Reading the interface of a minibinder against a HicB-like antitoxin

The surface this binder covers on its target, a HicB-like antitoxin domain protein, includes a strand edge, nearby loops and one face of a helix. The helix presents acidic and polar side chains toward one end, and leucines and alanines toward the other. We have no affinity measurements to go on, so every structure and outcome here is a prediction.

Target: MKYKYRILIEKDENGIYIASCPALQGCYSQGDTVDEALQNIKDAIQLHIEARQALGEPIPIEILIEEVEVVV

Starting binder: QRRYAGIFAVVRRDLDPSGRLSSVWMVASIDITDRVLEALARRIVYEVLAEARRDDPDIRAVLVFISIQRSSGERRNASISWINDEEPEFRLR

Predicted structure:
């Protein structure tokens, strides 16, 4: 079964790329390049899904992603 | 910051919403072989499990992600997972 998740990629003050998967709490990776961070988070996502399946826990599915504008 | 095996520094630790799945990311700059990395990982995962359970006794899975950088510049990215009392599974890329 294939799962598709959107990945947030940020760059920290030391130039390290940080990837996170908003749908999967605790699913995160690092890399010196964007490609490395993406490869690492694919590994992390796979294990998070495997663990949730083994524990009988729900696997979140992205249905809709929206952007909202807030004026403060 | 906790160091595992005297080598690996924890850069991030997370708990899923159920309180049963813990994830830990570790890094080190070290020249070790893939075989030594696996041996260390298989010991480390149980140390991580024990520490995670001190705060969250319902932990049933621990995922440990390890990145090493060798002096050559080469990176090795590994994981070791312990799930439902099964034998830990080591993966290397």
């Amino acid at each position: 079964m294939k799962y598709k998740y959107r990945i947030l990629i940020e760059k920290d003050e030391n130039g390290i790329y940080i990837a996170s998967c908003p749908a999967l709490q605790g699913c995160y990776s690092q890399g010196d390049t964007v490609d490395e961070a993406l490869q690492n988070i694919k590994d992390a996502i796979q294990l998070h899904i495997e663990a949730r399946q083994a524990l009988g826990e729900p696997i979140p599915i992205e249905i809709l992603i929206e952007e909202v504008e807030v004026v403060v | 910051q906790r160091r595992y095996a005297g080598i690996f520094a924890v850069v991030r630790r997370d708990l899923d919403p159920s309180g049963r799945l813990s994830s830990v990311w570790m890094v080190a700059s070290i020249d070790i072989t893939d075989r030594v990395l696996e041996a260390l990982a298989r010991r480390i995962v149980y140390e991580v499990l024990a520490e995670a359970r001190r705060d969250d006794p319902d932990i049933r899975a621990v995922l440990v992600f390890i990145s090493i950088q060798r002096s050559s510049g080469e990176r090795r990215n590994a994981s070791i997972s312990w799930i439902n009392d099964e034998e830990p599974e080591f993966r290397l890329r």

The 93-residue binder meets this surface mainly with its strands. All mutations are in the binder, and each mutant is built on and compared with the incumbent, the best design so far.

1. R60->E + S67->N on the binder: predicted binding is flat against the incumbent. Loop position 60 only grazes target L55 with either charge. S67 has no stable partner, and the asparagine merely brushes target Q30 and N40. Binder R20 picks up a hydrogen bond to the backbone of target L55, without evident benefit. The starting design stays.

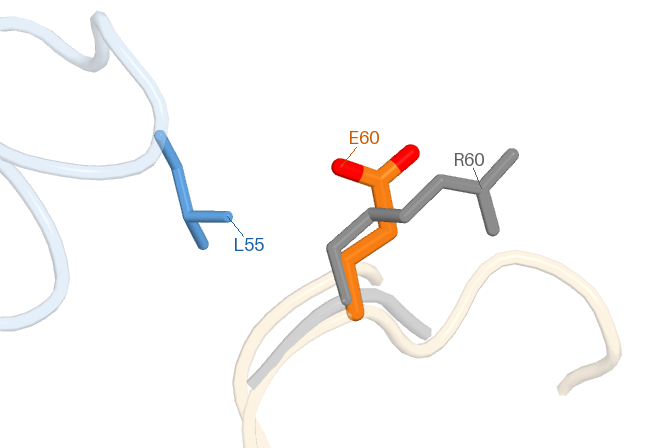
R60->E beside target L55, with the old side chain gray, the new one orange and target residues blue. Throughout, dashed lines are the polar contacts of just the one model drawn; only those that persist from model to model count as bonds in the text.

2. Consider R12->V + R75->L. The binder's predicted affinity is lowered, and the mutant cannot be placed reliably on the target. In the incumbent, R12 lies against target Y28, while R75 forms salt bridges with target D32 and E36. Valine may be too short for the first job, and leucine offers those acids no polar partner. Either could be responsible.

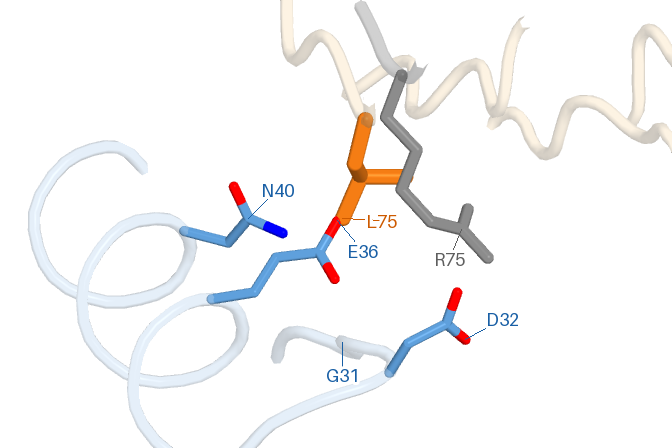
R75->L overlaid on the earlier pose, near target D32, E36 and N40.

3. If the binder takes on P17->L + R75->E, its engagement with the target will likely be preserved. Leucine rests on target Q25 as proline does. More surprisingly, E75 trades two salt bridges for like charges near target D32 and E36 at no apparent net cost, so a positive charge here seems dispensable. The incumbent is unchanged.

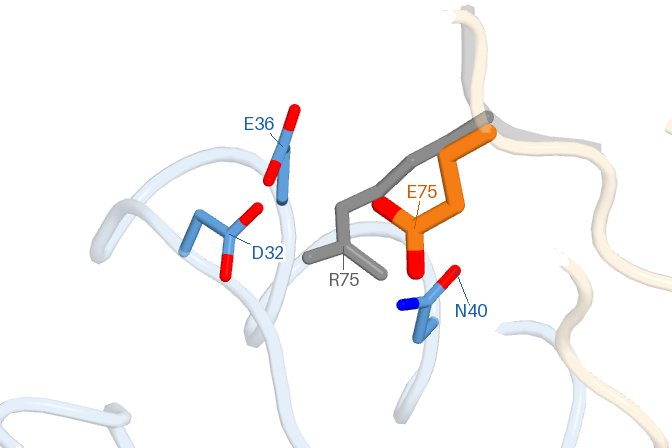
R75->E with target D32, E36 and N40.

4. L15->A + A61->P on the binder: computed binding is down, with no dependable pose. L15 hydrogen bonds to target Q25 through its backbone, which alanine could also do, and A61 hardly reaches target A51 and L55. The contacts explain little, though proline removes a backbone NH and may disturb the binder's strand.

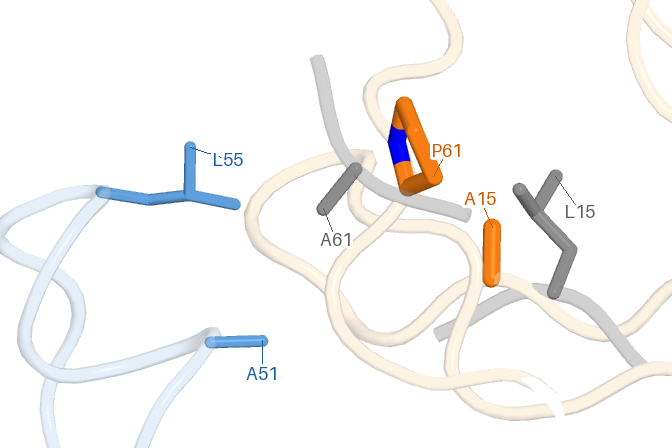
L15->A + A61->P superimposed on the earlier pose, with target A51 and L55.

5. Consider A61->Y + L63->Q. Modelled affinity is lowered, and the binding mode becomes uncertain. L63 normally sits against L47, H48 and A51 on the target helix, a largely nonpolar patch that probably suits a polar amide poorly. Tyrosine also adds considerable bulk near target A51 and L55, so the blame cannot be assigned.

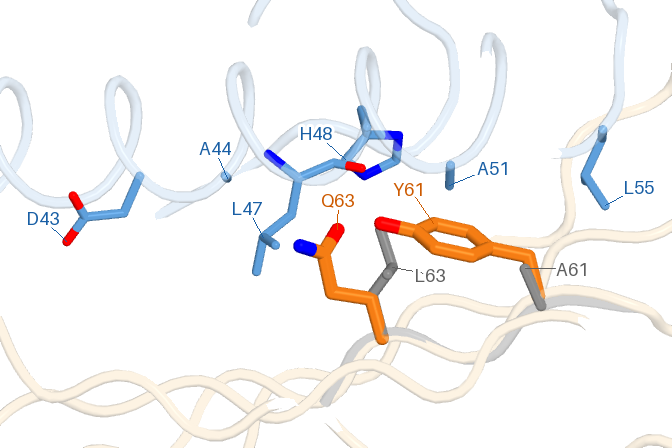
A61->Y + L63->Q laid over the earlier pose, facing target L47, H48, A51 and L55.

6. If the binder takes on L21->I + F65->V, its engagement will likely be enhanced. Where L21 contacts target A51, isoleucine reaches R52 and L55 as well. Valine largely gives up the phenylalanine's packing against target A44 and L47, and binder R91 also leaves L47. However, binder W25, S67 and N77 gain contacts with target I18, Q30 and N40, respectively. Removing the ring may let the sheet settle differently, and both new residues are beta-branched, which suits strands. This mutant becomes the incumbent.

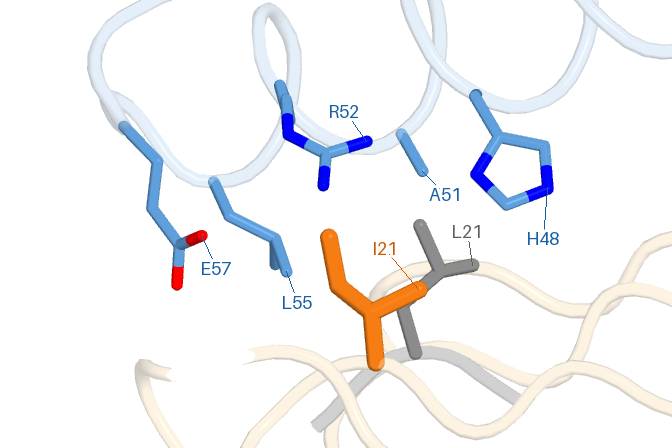
L21->I among target H48, A51, R52, L55 and E57.

7. S67->N + R75->N on the binder: predicted binding is up. Serine only leans on target Q30, whereas N67 also hydrogen bonds to its backbone and to target S29. N75 replaces a salt bridge to target D32 with hydrogen bonds to D32 and E36. Binder N77 gains a hydrogen bond to target D43 and W25 reaches target S29, while S18 loses its bond to target E57. The same N67 makes only glancing contact in mutant 1, so its value may depend on the surrounding residues. Both mutations carry forward.

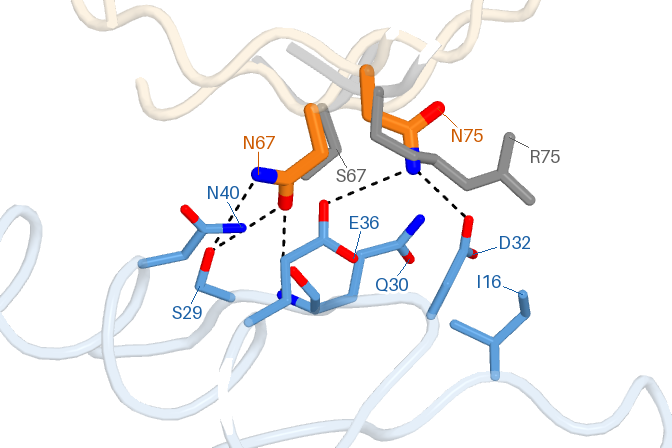
S67->N + R75->N with target S29, Q30, D32, E36 and N40.

8. Consider D14->E + W25->F. Expected affinity is sharply lowered, and no convincing complex emerges. The incumbent's W25 spreads across target I18, Y28, S29 and Q30, an area that the smaller phenylalanine may not cover. D14 hydrogen bonds to target Q25 and sits against G26, where an extra methylene could also spoil the fit.

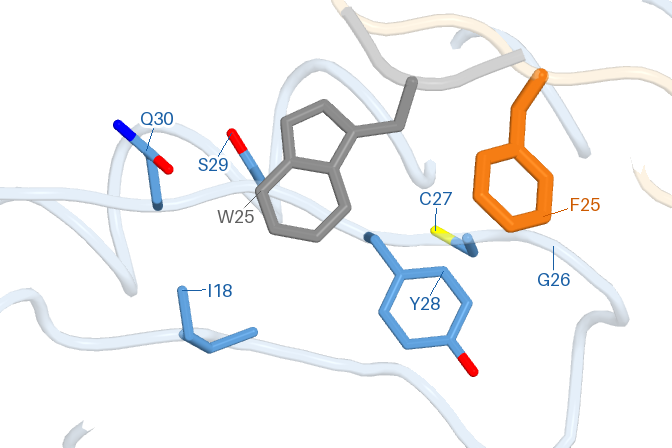
W25->F placed on the earlier pose, beside target I18, Y28, S29 and Q30.

9. If the binder takes on A61->S + N67->Q, its engagement will likely be severely impaired. The model finds no secure placement. Glutamine keeps the amide but moves it outward, plausibly out of register with target S29 and the Q30 backbone. A61 has little direct contact, yet every mutant so far that replaces it fares worse, so serine may contribute too.

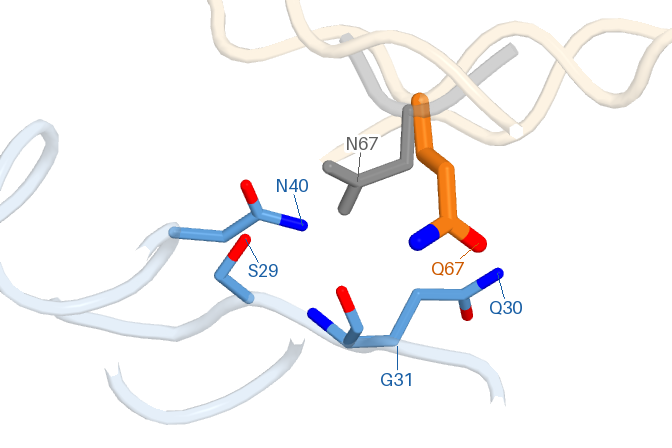
N67->Q overlaid on the earlier pose, with target S29, Q30, G31 and N40.

10. R20->L + V27->A on the binder: computed binding is far down, and the pose is unresolved. R20 lies along target L55 and E57 and forms a salt bridge with the latter. Leucine could keep some nonpolar contact but cannot pair with the acid. V27 just skims target Q30, although alanine might also weaken the binder's strand.

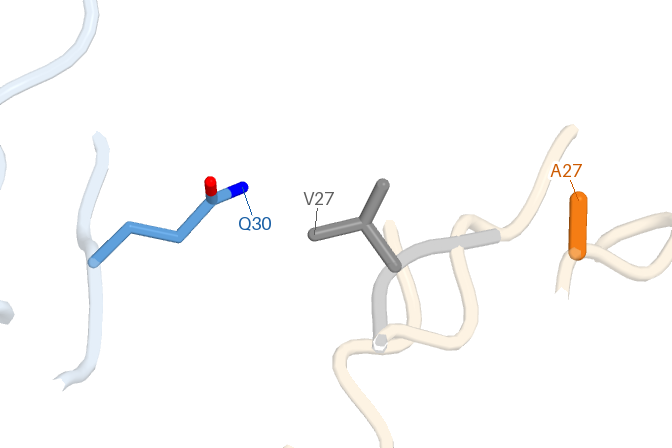
V27->A superimposed on the earlier pose, opposite target Q30.

11. Consider R20->E + N77->D. Predicted affinity is greatly lowered, leaving no trustworthy pose. Both mutations aim an acid at an acid: position 20 at target E57, and position 77 at target D43, its former hydrogen-bond partner. Repulsion is a reasonable guess, although mutant 3 suggests that this target tolerates it in some places.

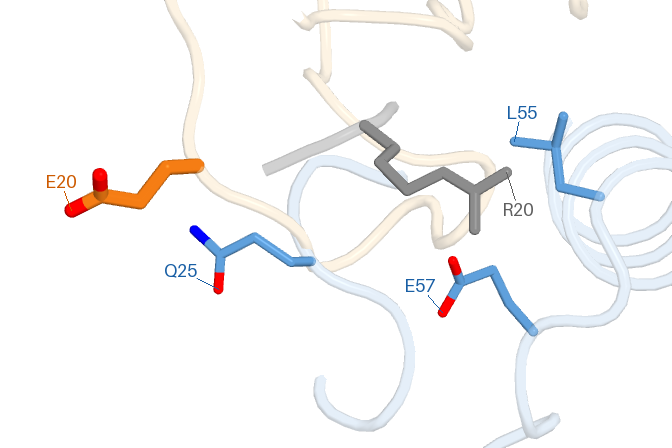
R20->E laid over the earlier pose, near target Q25, L55 and E57.

12. If the binder takes on I21->L + W25->F, its engagement will likely be badly impaired. Docking is again uncertain. I21 contacts target R52 and L55, but leucine is compatible with a bound pose in the starting design. Suspicion therefore falls more on losing the tryptophan's broad contact with the target strands, a change shared with mutant 8, though never tested alone.

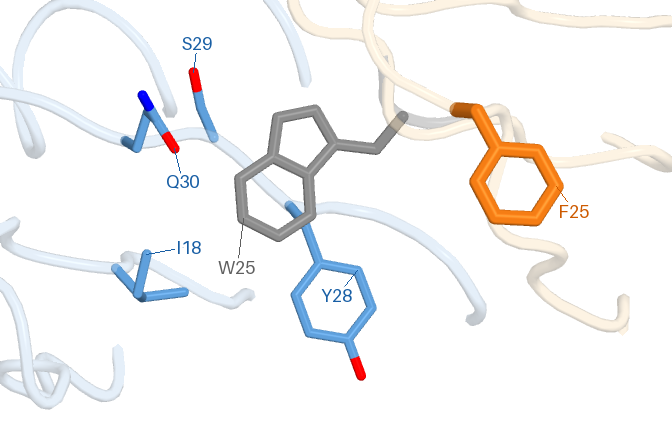
W25->F set on the earlier pose, against target I18, Y28, S29 and Q30.

13. R60->N + L63->A on the binder: modelled binding is steeply down, without a clear pose. R60 now rests on target L55, and asparagine has less reach. Alanine would leave a gap over target L47, H48 and A51. Together with mutant 5, this suggests that position 63 needs both bulk and nonpolar character.

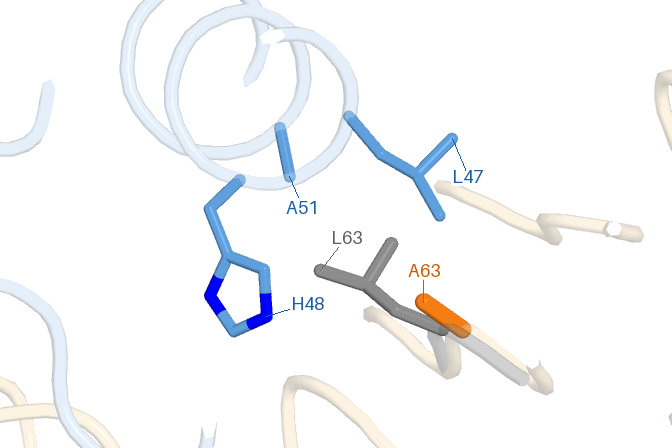
L63->A overlaid on the earlier pose, above target L47, H48 and A51.

14. Consider F8->P + S23->A. Predicted affinity is raised. Position 8 has no persistent target contact before or after. Alanine stays against target G26 but drops the serine's hydrogen bond to its backbone. Binder V27 gains packing on target Q30, while N75 loses its bond to target E36. These contacts do not readily explain the gain, which might reflect the binder's own shape. This is the new incumbent.

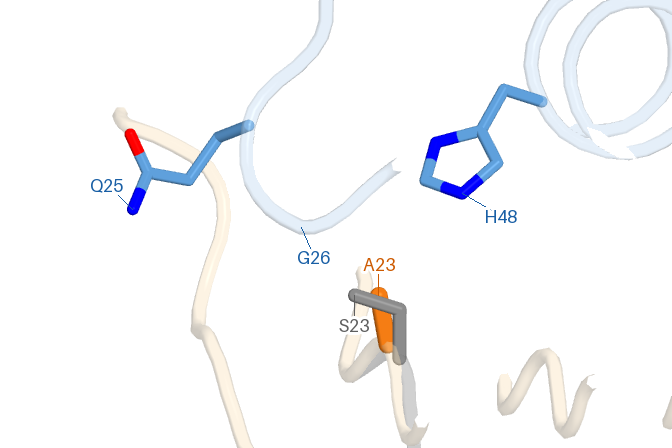
S23->A next to target Q25, G26 and H48.

15. If the binder takes on V24->I + V27->S, its engagement will likely be enhanced. Position 24 stays off the interface, while S27 turns a packing contact with target Q30 into a hydrogen bond, a sensible match for an amide. Binder R12 exchanges a hydrogen bond to target Y28 for a salt bridge with E10 and contact with I18. Binder P17 settles against target Q25, as D14 loses its bond to Q25 and its contact with G26. Both mutations are kept, with the credit undivided.

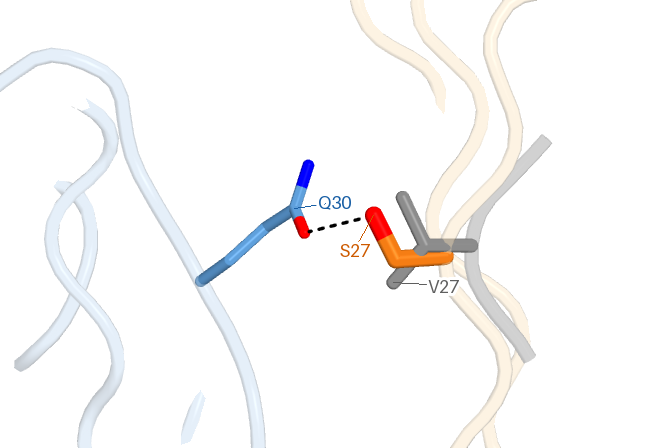
V27->S facing target Q30.

16. P17->A + N77->L on the binder: expected binding is down by a wide margin, and no pose is well supported. P17 touches target Q25, but mutant 3 suggests that proline is not essential there. N77 lies against target N40 and hydrogen bonds to D43. Leucine cannot donate that bond, nor ordinarily can the aspartate of mutant 11, so a missing donor could explain both results.

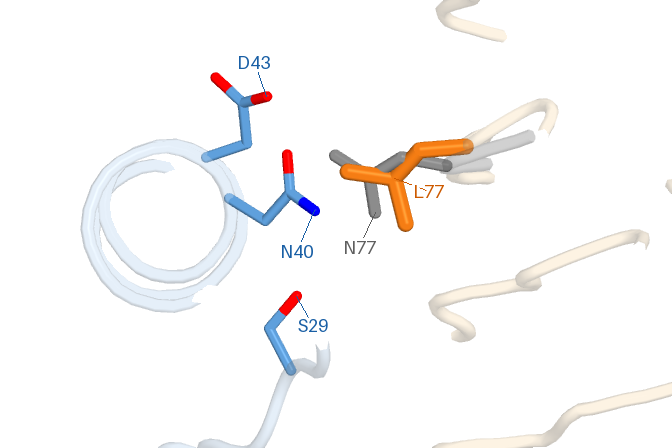
N77->L with target S29, N40 and D43.

17. Consider R12->K + R60->Y. Computed affinity is drastically lowered, with no reliable complex. Lysine keeps the charge that pairs with target E10 but lacks arginine's flat guanidinium group, which may matter against target I18 and Y28. Tyrosine puts a rigid ring where R60 meets target L55. The two effects cannot be separated.

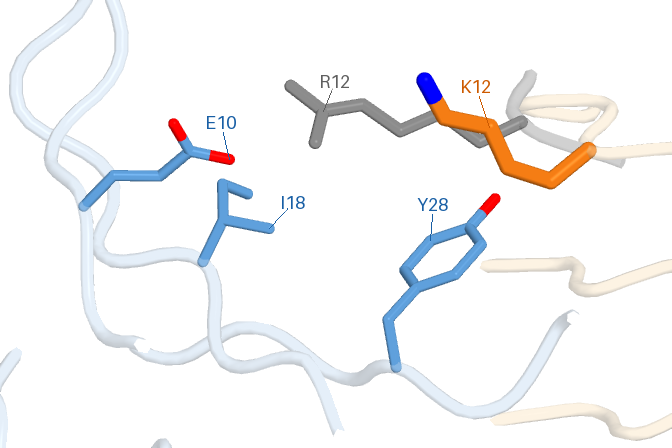
R12->K beside target E10, I18 and Y28.

The best design overall is mutant 15, which is predicted to bind far better than the start and has a confidently modelled interface. It carries F8->P + L21->I + S23->A + V24->I + V27->S + F65->V + S67->N + R75->N.

Final binder: QRRYAGIPAVVRRDLDPSGRISAIWMSASIDITDRVLEALARRIVYEVLAEARRDDPDIRAVLVVINIQRSSGENRNASISWINDEEPEFRLR

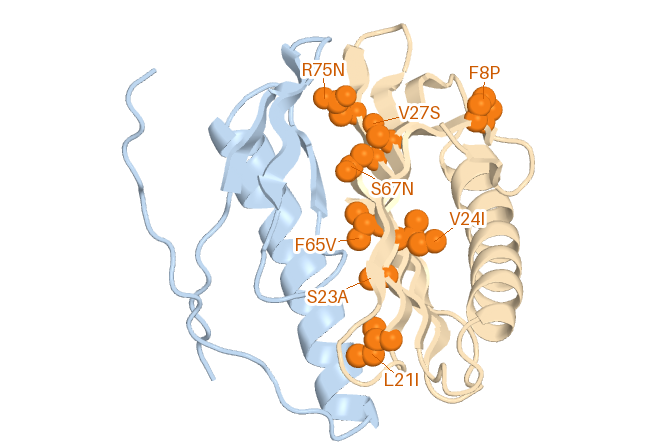
The final complex, with the target pale blue, the binder pale orange and side chains that differ from the start as orange spheres.

So what does this target want? Mutations come in pairs, so individual preferences remain inferences. Along the target helix, the predictions favor aliphatic side chains: binder L63 over L47, H48 and A51, I21 against R52 and L55, and a compact V65 by A44. On the target strands they favor the broad ring of W25, with small A23 against loop residue G26.

The polar center appears to suit short, neutral hydrogen bonders: binder S27 and N67 for target S29 and Q30, N75 for D32 and E36, and N77 for D43. Around the rim, the favored design pairs binder R12, R20, R91 and R93 with target E10, E57, E50 and D43, respectively, though the last two arginines are never varied.

The predictions argue against shrinking W25 or L63, making position 63 polar, lengthening N67, removing the donor at 77, or replacing R12, R20 or A61. Even conservative swaps deserve caution here, since side-chain length and shape seem to matter as much as charge.